# Substitutions in an antibody Fv against a Paenibacillus hydrogenase maturation factor

The target is a hydrogenase maturation factor from Paenibacillus, possibly a single domain of it: MEQFTINLNQIGGAYQQGDWEHIDAIYKRARARITQGSPVVLYRDTANGSFITVRVYEQLSELEEWIQHMEEEYGLTEPYLL

Starting Fv, with each chain numbered sequentially: VH: QVQLQESGPGLVKPSETLSLTCTVSGGSISSSNVKWGWIRQPPGKGLEWIGSIQSNGITLYNPSLKSRVTISVDTSKNQFSLKMNSMTAADTAVYYCARAHYEDVPGRRGRKTVANMYWGQGTLVTVSS VL: QSALTQPPSVSGAPGQRVAISCTGSSALIGADNYVHWYQQLPRTAPKLLIYGNSNRPSGVPDRFSGSQSGTSASLVITGLQPEDEADYFCQSTDKNLRAKVFGTGTKVTVL

In silico complex, binder last:
């Protein structure tokens, strides 16, 4: 089973653009994969097109703590009525 | 119980600026976890969101109206206001103010869910020469 | 621009079930996107009827229910009553524009 990867540059940009559907879809899939026993790998791009692994999550609790941090740091909460 | 009342002119000439005020009673304009909004409805037609404001001044506007709309808060009067420039006949509508109160979602800090919502009775604004 | 499409009208006799659809793009309705519903009685302000796809505010009878699947949402009224004759609007947020969007509206007629 391929590991699930999250690009930190891309998800950070999605928060800035308010692309909530994309963000929540990423988290939903990551939760499903880690519950199935697949690791979730957080990485970022470098200027030269290579990658740096930032973190590997093997437990749902660790992933949920990181998601909560991202929501706190960037979180405009949908669904607002106004 | 919180109540909202719109006030302002019922008639505006083309190219002029609409100025409406929403007076809040039974609650504070400075309440946390609250958004204050303006919505309009042309006669016999559907609803259009204009924008919203929080007591800290953070605003959101409908992109189609953003260039000519300003929403502001006056905490000393417990009011918020709508200003809309360059009015045309297409802007004839009932204008509503509204209050939405939210709660935090447990375990998803920064995420909100709806607690309640109140609307004013609406005020008809006609744009006519 | 993004649109939430509803049937213009639906009708039913007292006691019957009616359903109102609300359809839109994936930017408007999806797995993590919430749909809200409003009831507008004749010559009155709208009121919130359903929020977050399926939740009823206090005071809304349980004969009103909401659901969402795919890029579609539905409001169902069971046990239709004469006082349910009104306009009904769905609403969501366009995720790309950060704009609140109301549906085109549905008139419910009680026969």
């Amino acid at each position: 089973m391929e590991q699930f990867t999250i690009n930190l540059n891309q998800i950070g940009g999605a928060y800035q653009q308010g692309d909530w559907e994309h963000i929540d879809a990423i988290y939903k899939r990551a939760r499903a994969r880690i519950t199935q026993g697949s690791p979730v790998v957080l990485y970022r791009d470098t200027a030269n097109g290579s990658f740096i692994t930032v973190r590997v999550y093997e437990q749902l609790s660790e992933l949920e703590e990181w998601i909560q941090h991202m929501e706190e740091e960037y979180g405009l909460t949908e669904p607002y009525l106004l | 119980q919180v109540q909202l009342q719109e006030s302002g002119p019922g008639l505006v000439k083309p190219s002029e600026t609409l100025s409406l005020t929403c007076t809040v009673s039974g609650g504070s304009i400075s309440s946390s976890n609250v958004k204050w909004g303006w919505i309009r409805q042309p006669p016999g037609k559907g609803l259009e969101w204009i924008g919203s404001i929080q007591s800290n001044g953070i605003t959101l506007y409908n992109p189609s109206l953003k260039s000519r709309v300003t929403i502001s808060v006056d905490t000393s009067k417990n009011q918020f206001s709508l200003k809309m420039n360059s009015m045309t006949a297409a802007d004839t509508a009932v204008y509503y103010c509204a209050r939405a109160h939210y709660e935090d979602v447990p375990g998803r800090r920064g995420r909100k869910t709806v607690a309640n919502m109140y609307w004013g009775q609406g005020t008809l604004v006609t744009v006519s020469s | 621009q993004s649109a939430l499409t509803q049937p213009p009208s639906v009708s039913g006799a007292p006691g019957q079930r009616v359903a109102i659809s609300c359809t839109g793009s994936s930017a408007l309705i999806g797995a993590d996107n919430y749909v809200h519903w409003y009831q507008q009685l004749p010559r009155t302000a709208p009121k919130l009827l359903i929020y977050g796809n399926s939740n009823r505010p206090s005071g809304v009878p349980d004969r009103f229910s909401g659901s969402q699947s795919g890029t579609s949402a539905s409001l169902v009224i069971t046990g239709l009553q004469p006082e349910d004759e009104a306009d009904y609007f769905c609403q969501s947020t366009d995720k790309n524009l950060r704009a609140k969007v109301f549906g085109t509206g549905t008139k419910v007629t009680v026969l």

All structures and changes in binding described here come from computation, not measurement.

## Heavy Y102N and light K100I

With heavy Y102N and light K100I, the modelled interface deteriorates relative to the starting design, which remains the reference. Heavy Y102 contacts target Y80 and hydrogen-bonds to the L81 backbone, while light K100 pairs with target E78 and lies along Y80, L81 and L82. The variant cannot be placed reliably, and the two effects cannot be separated.

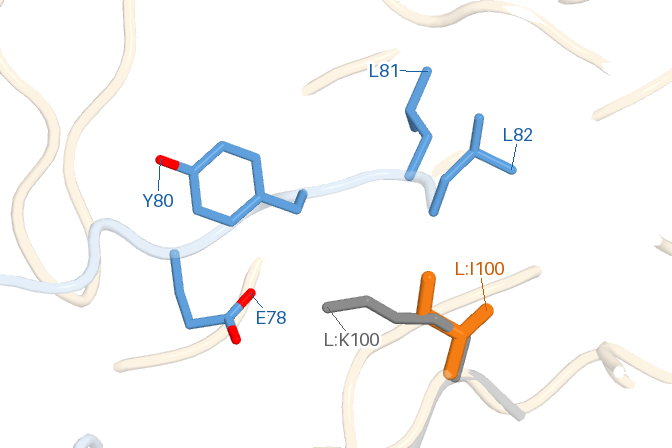
Light K100I overlaid on the reference pose near target E78, Y80, L81 and L82, with the old side chain gray, the new one orange and target residues blue. Throughout, dashed lines are the polar contacts of just the one model drawn; the description keeps to bonds found in a majority of the models.

## Light N96S and light K100Q

The modelled interface improves with light N96S and K100Q, and this variant becomes the reference. Q100 gives up the salt bridge to target E78 but stays against Y80, L81 and L82. S96 grazes target W20 and D24, where asparagine had no stable contact. The pose shifts, bringing heavy I58 onto target Y74 and heavy L60 onto W20, so broader helix contact may explain the gain.

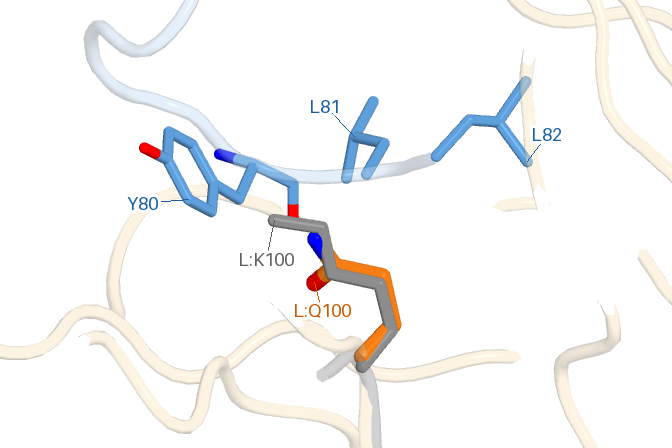
Light K100Q near target Y80, L81 and L82, with the old binder overlaid on the new pose.

## Heavy I58H and heavy A100W

Heavy I58H with A100W makes the modelled interface deteriorate sharply, leaving no dependable pose. In the reference, heavy I58 meets target Y74 and heavy A100 sits against target L81 and L82. Tryptophan may crowd these leucines, although histidine could also contribute.

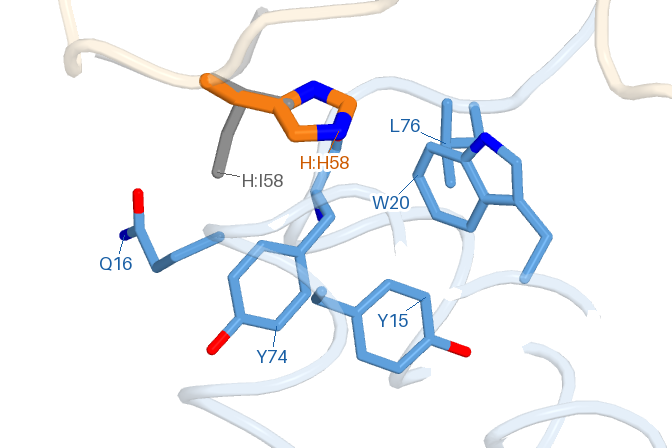
Heavy I58H overlaid on the reference pose near target Y15, Q16, W20, Y74 and L76.

## Heavy I58Y and heavy Y102I

Under heavy I58Y and Y102I, the modelled interface deteriorates severely. CDR-H3 residue Y102 rests on target P79 and hydrogen-bonds to the backbone of P79 and L81, a combination isoleucine is unlikely to reproduce. The variant's placement is uncertain, so the effect of tyrosine beside target Y74 is unresolved.

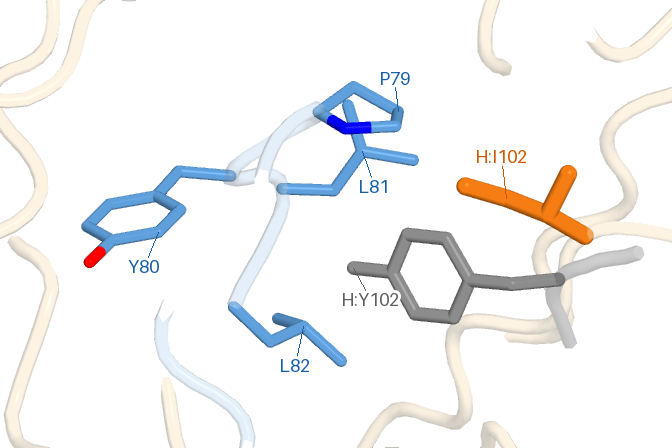
Heavy Y102I overlaid on the reference pose near target P79, Y80, L81 and L82.

## Heavy K112F and light L97F

Combining heavy K112F and light L97F causes the modelled interface to deteriorate. Both original residues hydrogen-bond through their own backbones, heavy K112 to target E78 and light L97 to target W20. Aromatic bulk might disturb these CDR3 loops, but no reliable pose is available to show it.

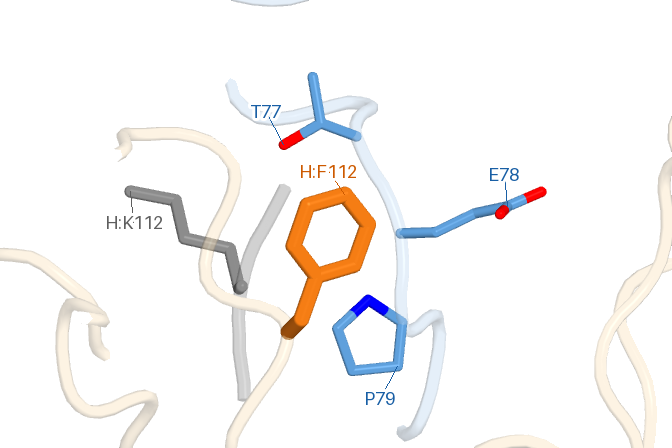
Heavy K112F overlaid on the reference pose near target T77, E78 and P79.

## Heavy R111S

Heavy R111S improves the modelled interface and is carried forward. The salt bridge to target E78 disappears, and serine makes no persistent contact. Elsewhere in CDR-H3, V114 gains contact with target P79, and Y102 trades a backbone hydrogen bond at target L81 for one at Y80. The smaller residue may let the loop settle differently against the target's C-terminal tail.

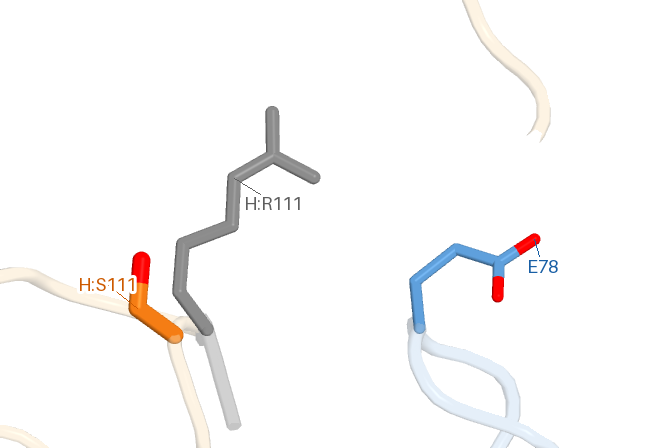
Heavy R111S beside target E78.

## Heavy T113R

The modelled interface deteriorates with heavy T113R. Neither side chain holds a contact with the target. Hydrogen bonds to the tail rearrange and heavy Y102 loses its packing against target L81, suggesting an indirect effect through CDR-H3, though the contacts give no clear cause.

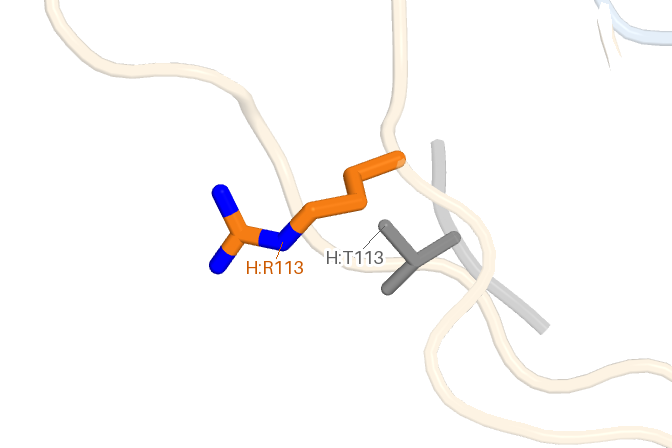
Heavy T113R, with no target residue close enough to draw.

## Heavy Q54T and light Q91G

For heavy Q54T with light Q91G, the modelled interface deteriorates markedly. Heavy Q54 hydrogen-bonds to the backbone of target Y74, and light Q91 to that of target L81, which it also packs against. Neither replacement maintains contact, and the pose shifts. Removing the amides probably releases anchors at both ends of the tail.

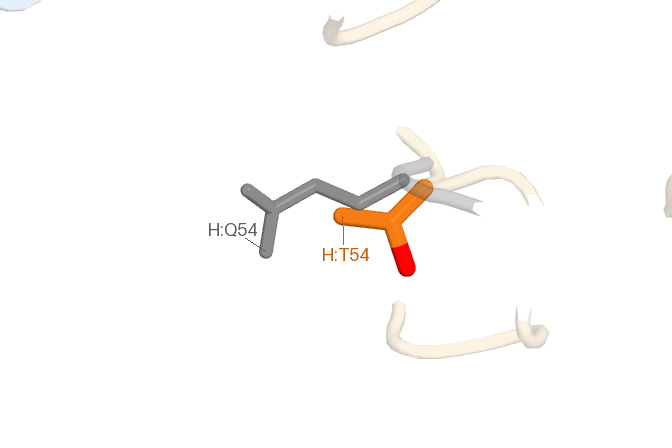
Heavy Q54T, with the old binder overlaid on the new pose and no target residue close enough to draw.

## Light T93F and light L97W

When light T93F and L97W are introduced, the modelled interface deteriorates. T93 lies against target Y80, whereas F93 meets L76. W97 makes a backbone hydrogen bond to target W20, which leucine only brushed. Heavy Y102 meanwhile loses its hold on target P79 and its bond to the Y80 backbone, so the larger CDR-L3 residues may displace the tail.

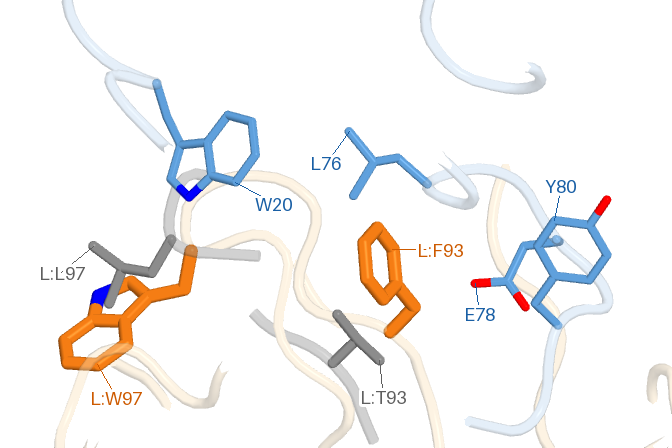
Light T93F and L97W near target W20, L76, E78 and Y80.

## Light R98Y

Light R98Y alone makes the modelled interface deteriorate greatly, and the complex is no longer predicted with confidence. This CDR-L3 arginine lies against target W20 and L76 and forms salt bridges with D24 and E71. Tyrosine can offer a packing surface but no positive charge, which probably matters between these acidic helix residues.

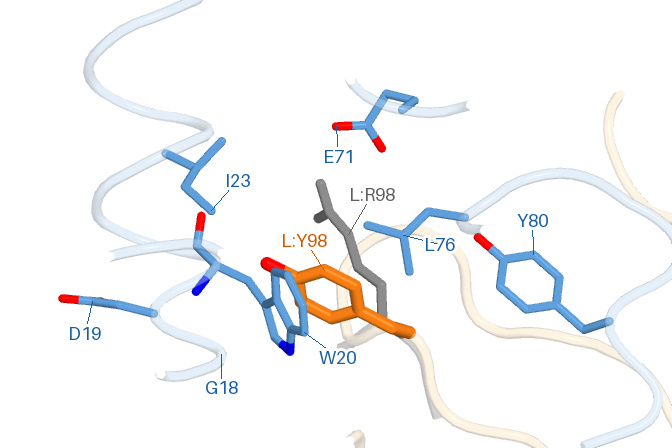
Light R98Y overlaid on the reference pose near target G18, D19, W20, I23, E71, L76 and Y80.

## Heavy G37H and heavy A98V

The modelled interface deteriorates steeply with heavy G37H and A98V. Both small residues border the target's terminal L82, glycine only faintly. Larger side chains plausibly fill the space this leucine needs, although the variant yields no trustworthy pose.

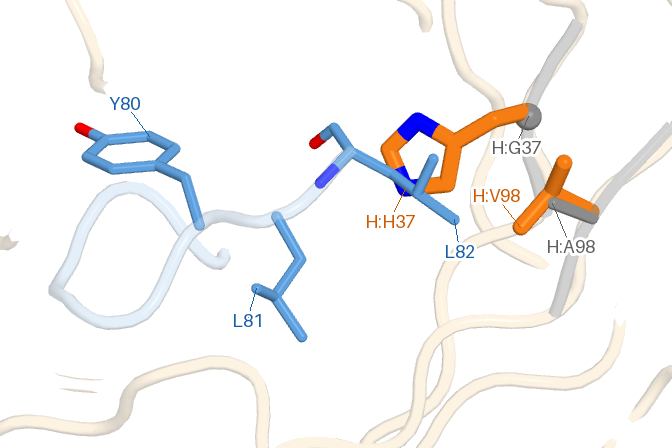
Heavy G37H and A98V overlaid on the reference pose near target Y80, L81 and L82.

## Heavy N56K, heavy I58Y and heavy M117F

Together, heavy N56K, I58Y and M117F improve the modelled interface, giving a new reference. In CDR-H2, K56 forms a salt bridge with target E73, which asparagine scarcely reached, and Y58 preserves the contacts with target Q16 and Y74. F117 keeps target L82 but loses L81. The charge pair is a plausible contributor, though none is isolated. Tyrosine is evidently tolerated at heavy 58, which points to Y102I in the earlier pairing.

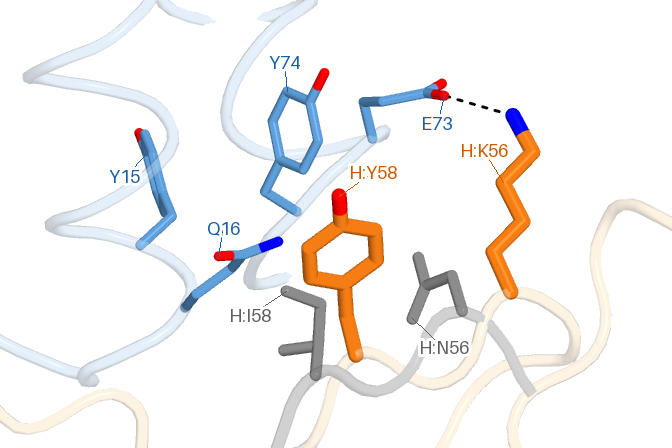
Heavy I58Y and N56K near target Y15, Q16, E73 and Y74.

## Heavy Q54N

Heavy Q54N leaves the modelled interface essentially unchanged, and the reference is kept. The shorter amide preserves the hydrogen bond to the target E73 backbone and adds contact with G75. Losses elsewhere, including the bond from light Y34 to target E78, may offset the gains.

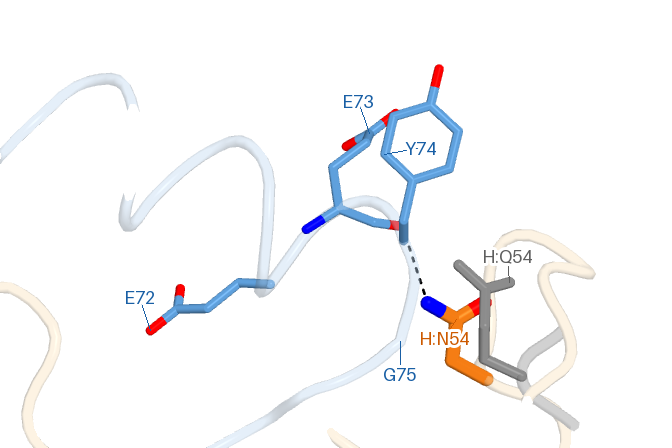
Heavy Q54N near target E72, E73, Y74 and G75.

## Heavy Y58K, heavy K112Y and light T93V

With heavy Y58K, heavy K112Y and light T93V, the modelled interface deteriorates drastically. In the reference, heavy Y58 covers target Q16 and Y74, heavy K112 meets E72 and T77, and light T93 contacts L76 and hydrogen-bonds to the Y80 backbone. An aromatic ring, a charge and a hydroxyl are each removed from these sites, and without a credible pose their effects remain entangled.

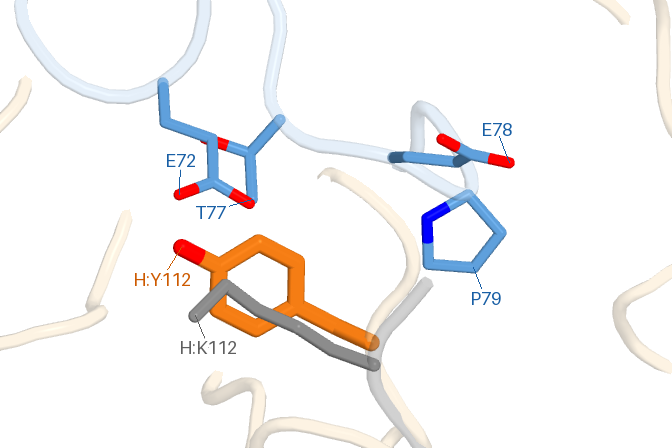
Heavy K112Y overlaid on the reference pose near target E72, T77, E78 and P79.

## Heavy Y102S and light R98V

Pairing heavy Y102S with light R98V makes the modelled interface deteriorate sharply, with no well-defined placement. Serine probably cannot span target T77, P79 and L81 as tyrosine does, and valine cannot pair with target D24 or E71. Given light R98Y, losing the arginine may be sufficient.

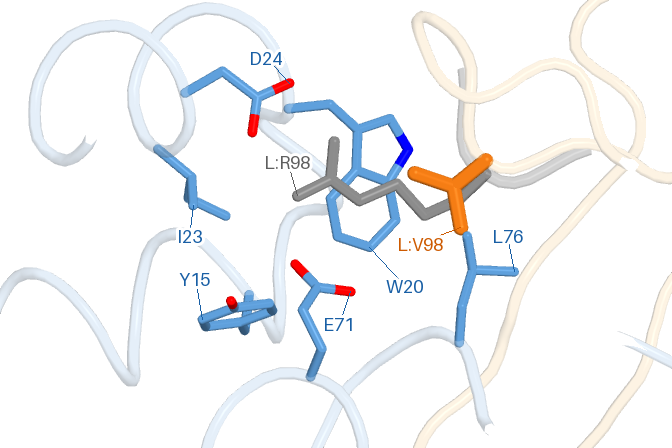
Light R98V overlaid on the reference pose near target Y15, W20, I23, D24, E71 and L76.

## Light Y34I, light H36Y and light K95M

The modelled interface deteriorates severely under light Y34I, H36Y and K95M. In CDR-L1, Y34 hydrogen-bonds to target E78 and H36 to the P79 backbone, and both press against the tail. Light K95 lies along target L76 and Y80. Losing the hydroxyl and enlarging the histidine may spoil this fit, but the variant's pose is too uncertain to tell.

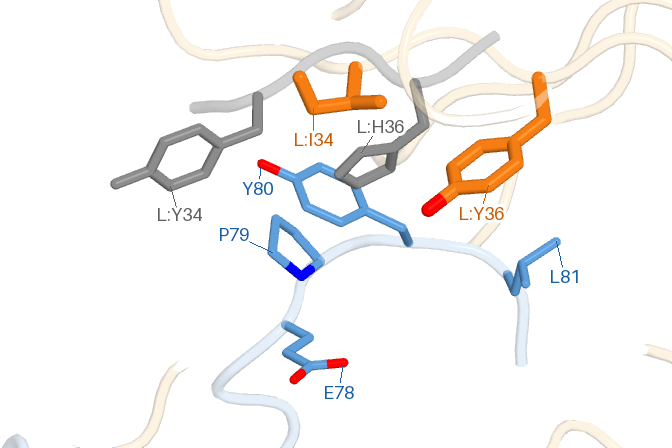
Light Y34I and H36Y near target E78, P79, Y80 and L81.

## Heavy Q54N and light K95R

When heavy Q54N is combined with light K95R, the modelled interface improves, and both are retained. Heavy N54 again bonds to the target E73 backbone and touches G75. Light R95 keeps target Y80 but loses L76, while heavy Y58 gains E73. Since Q54N alone is neutral, the gain probably depends on K95R, perhaps because a guanidinium group suits the Y80 ring.

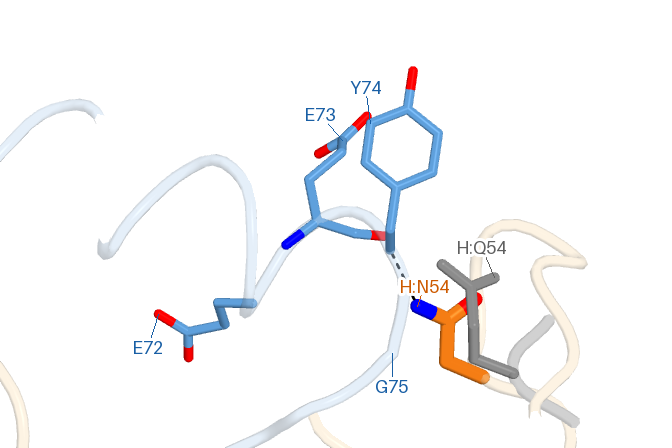
Heavy Q54N beside target E72, E73, Y74 and G75.

## The final design and the target's requirements

This last variant is the best overall, with a confidently modelled interface predicted to be much better than the starting one. It carries heavy Q54N, N56K, I58Y, R111S and M117F, and light K95R, N96S and K100Q.

Final sequence: VH: QVQLQESGPGLVKPSETLSLTCTVSGGSISSSNVKWGWIRQPPGKGLEWIGSINSKGYTLYNPSLKSRVTISVDTSKNQFSLKMNSMTAADTAVYYCARAHYEDVPGRRGSKTVANFYWGQGTLVTVSS VL: QSALTQPPSVSGAPGQRVAISCTGSSALIGADNYVHWYQQLPRTAPKLLIYGNSNRPSGVPDRFSGSQSGTSASLVITGLQPEDEADYFCQSTDRSLRAQVFGTGTKVTVL

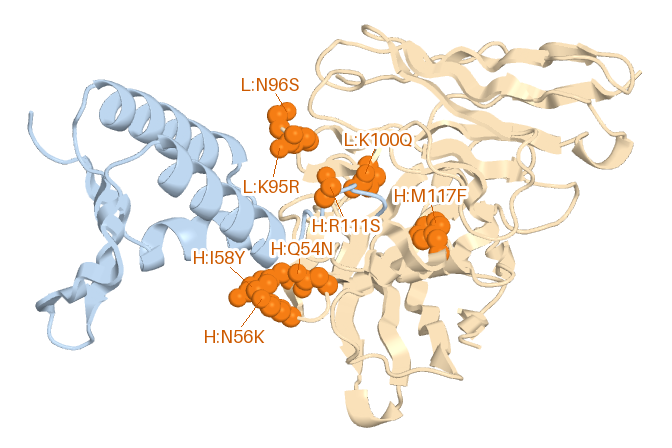
The final complex, with the target pale blue, the binder pale orange and side chains differing from the start as orange spheres.

The predictions favor enclosing the target's C-terminal tail between the two chains. Target L82 sits against heavy F117 and the small heavy A98 and A100, beside G37. Aromatic heavy Y102, light Y34 and light H36 cover target P79 and its neighbors. Polar heavy K35 and S52, with light Q91, T93 and Q100, hydrogen-bond to the tail's backbone, and light R95 lies against target Y80.

On the helices, the predictions favor positive charge facing acidic residues. The best-supported case is light R98 between target D24 and E71, joined by heavy K56 at E73, K112 at E72 and R109 at E65. An amide at heavy 54 and a tyrosine at heavy 58 suit the helix end around target E73 and Y74. Salt bridges to target E78 appear dispensable, and heavy S111 hydrogen-bonds to it in the final model.

The predictions disfavor replacing light R98 with an uncharged residue or placing arginine at heavy 113. On the weaker evidence of combined substitutions, they also disfavor replacing heavy Y102, stripping polar groups from the tail's partners, putting aromatics at heavy 112 or light 97, and enlarging the small residues around target L82.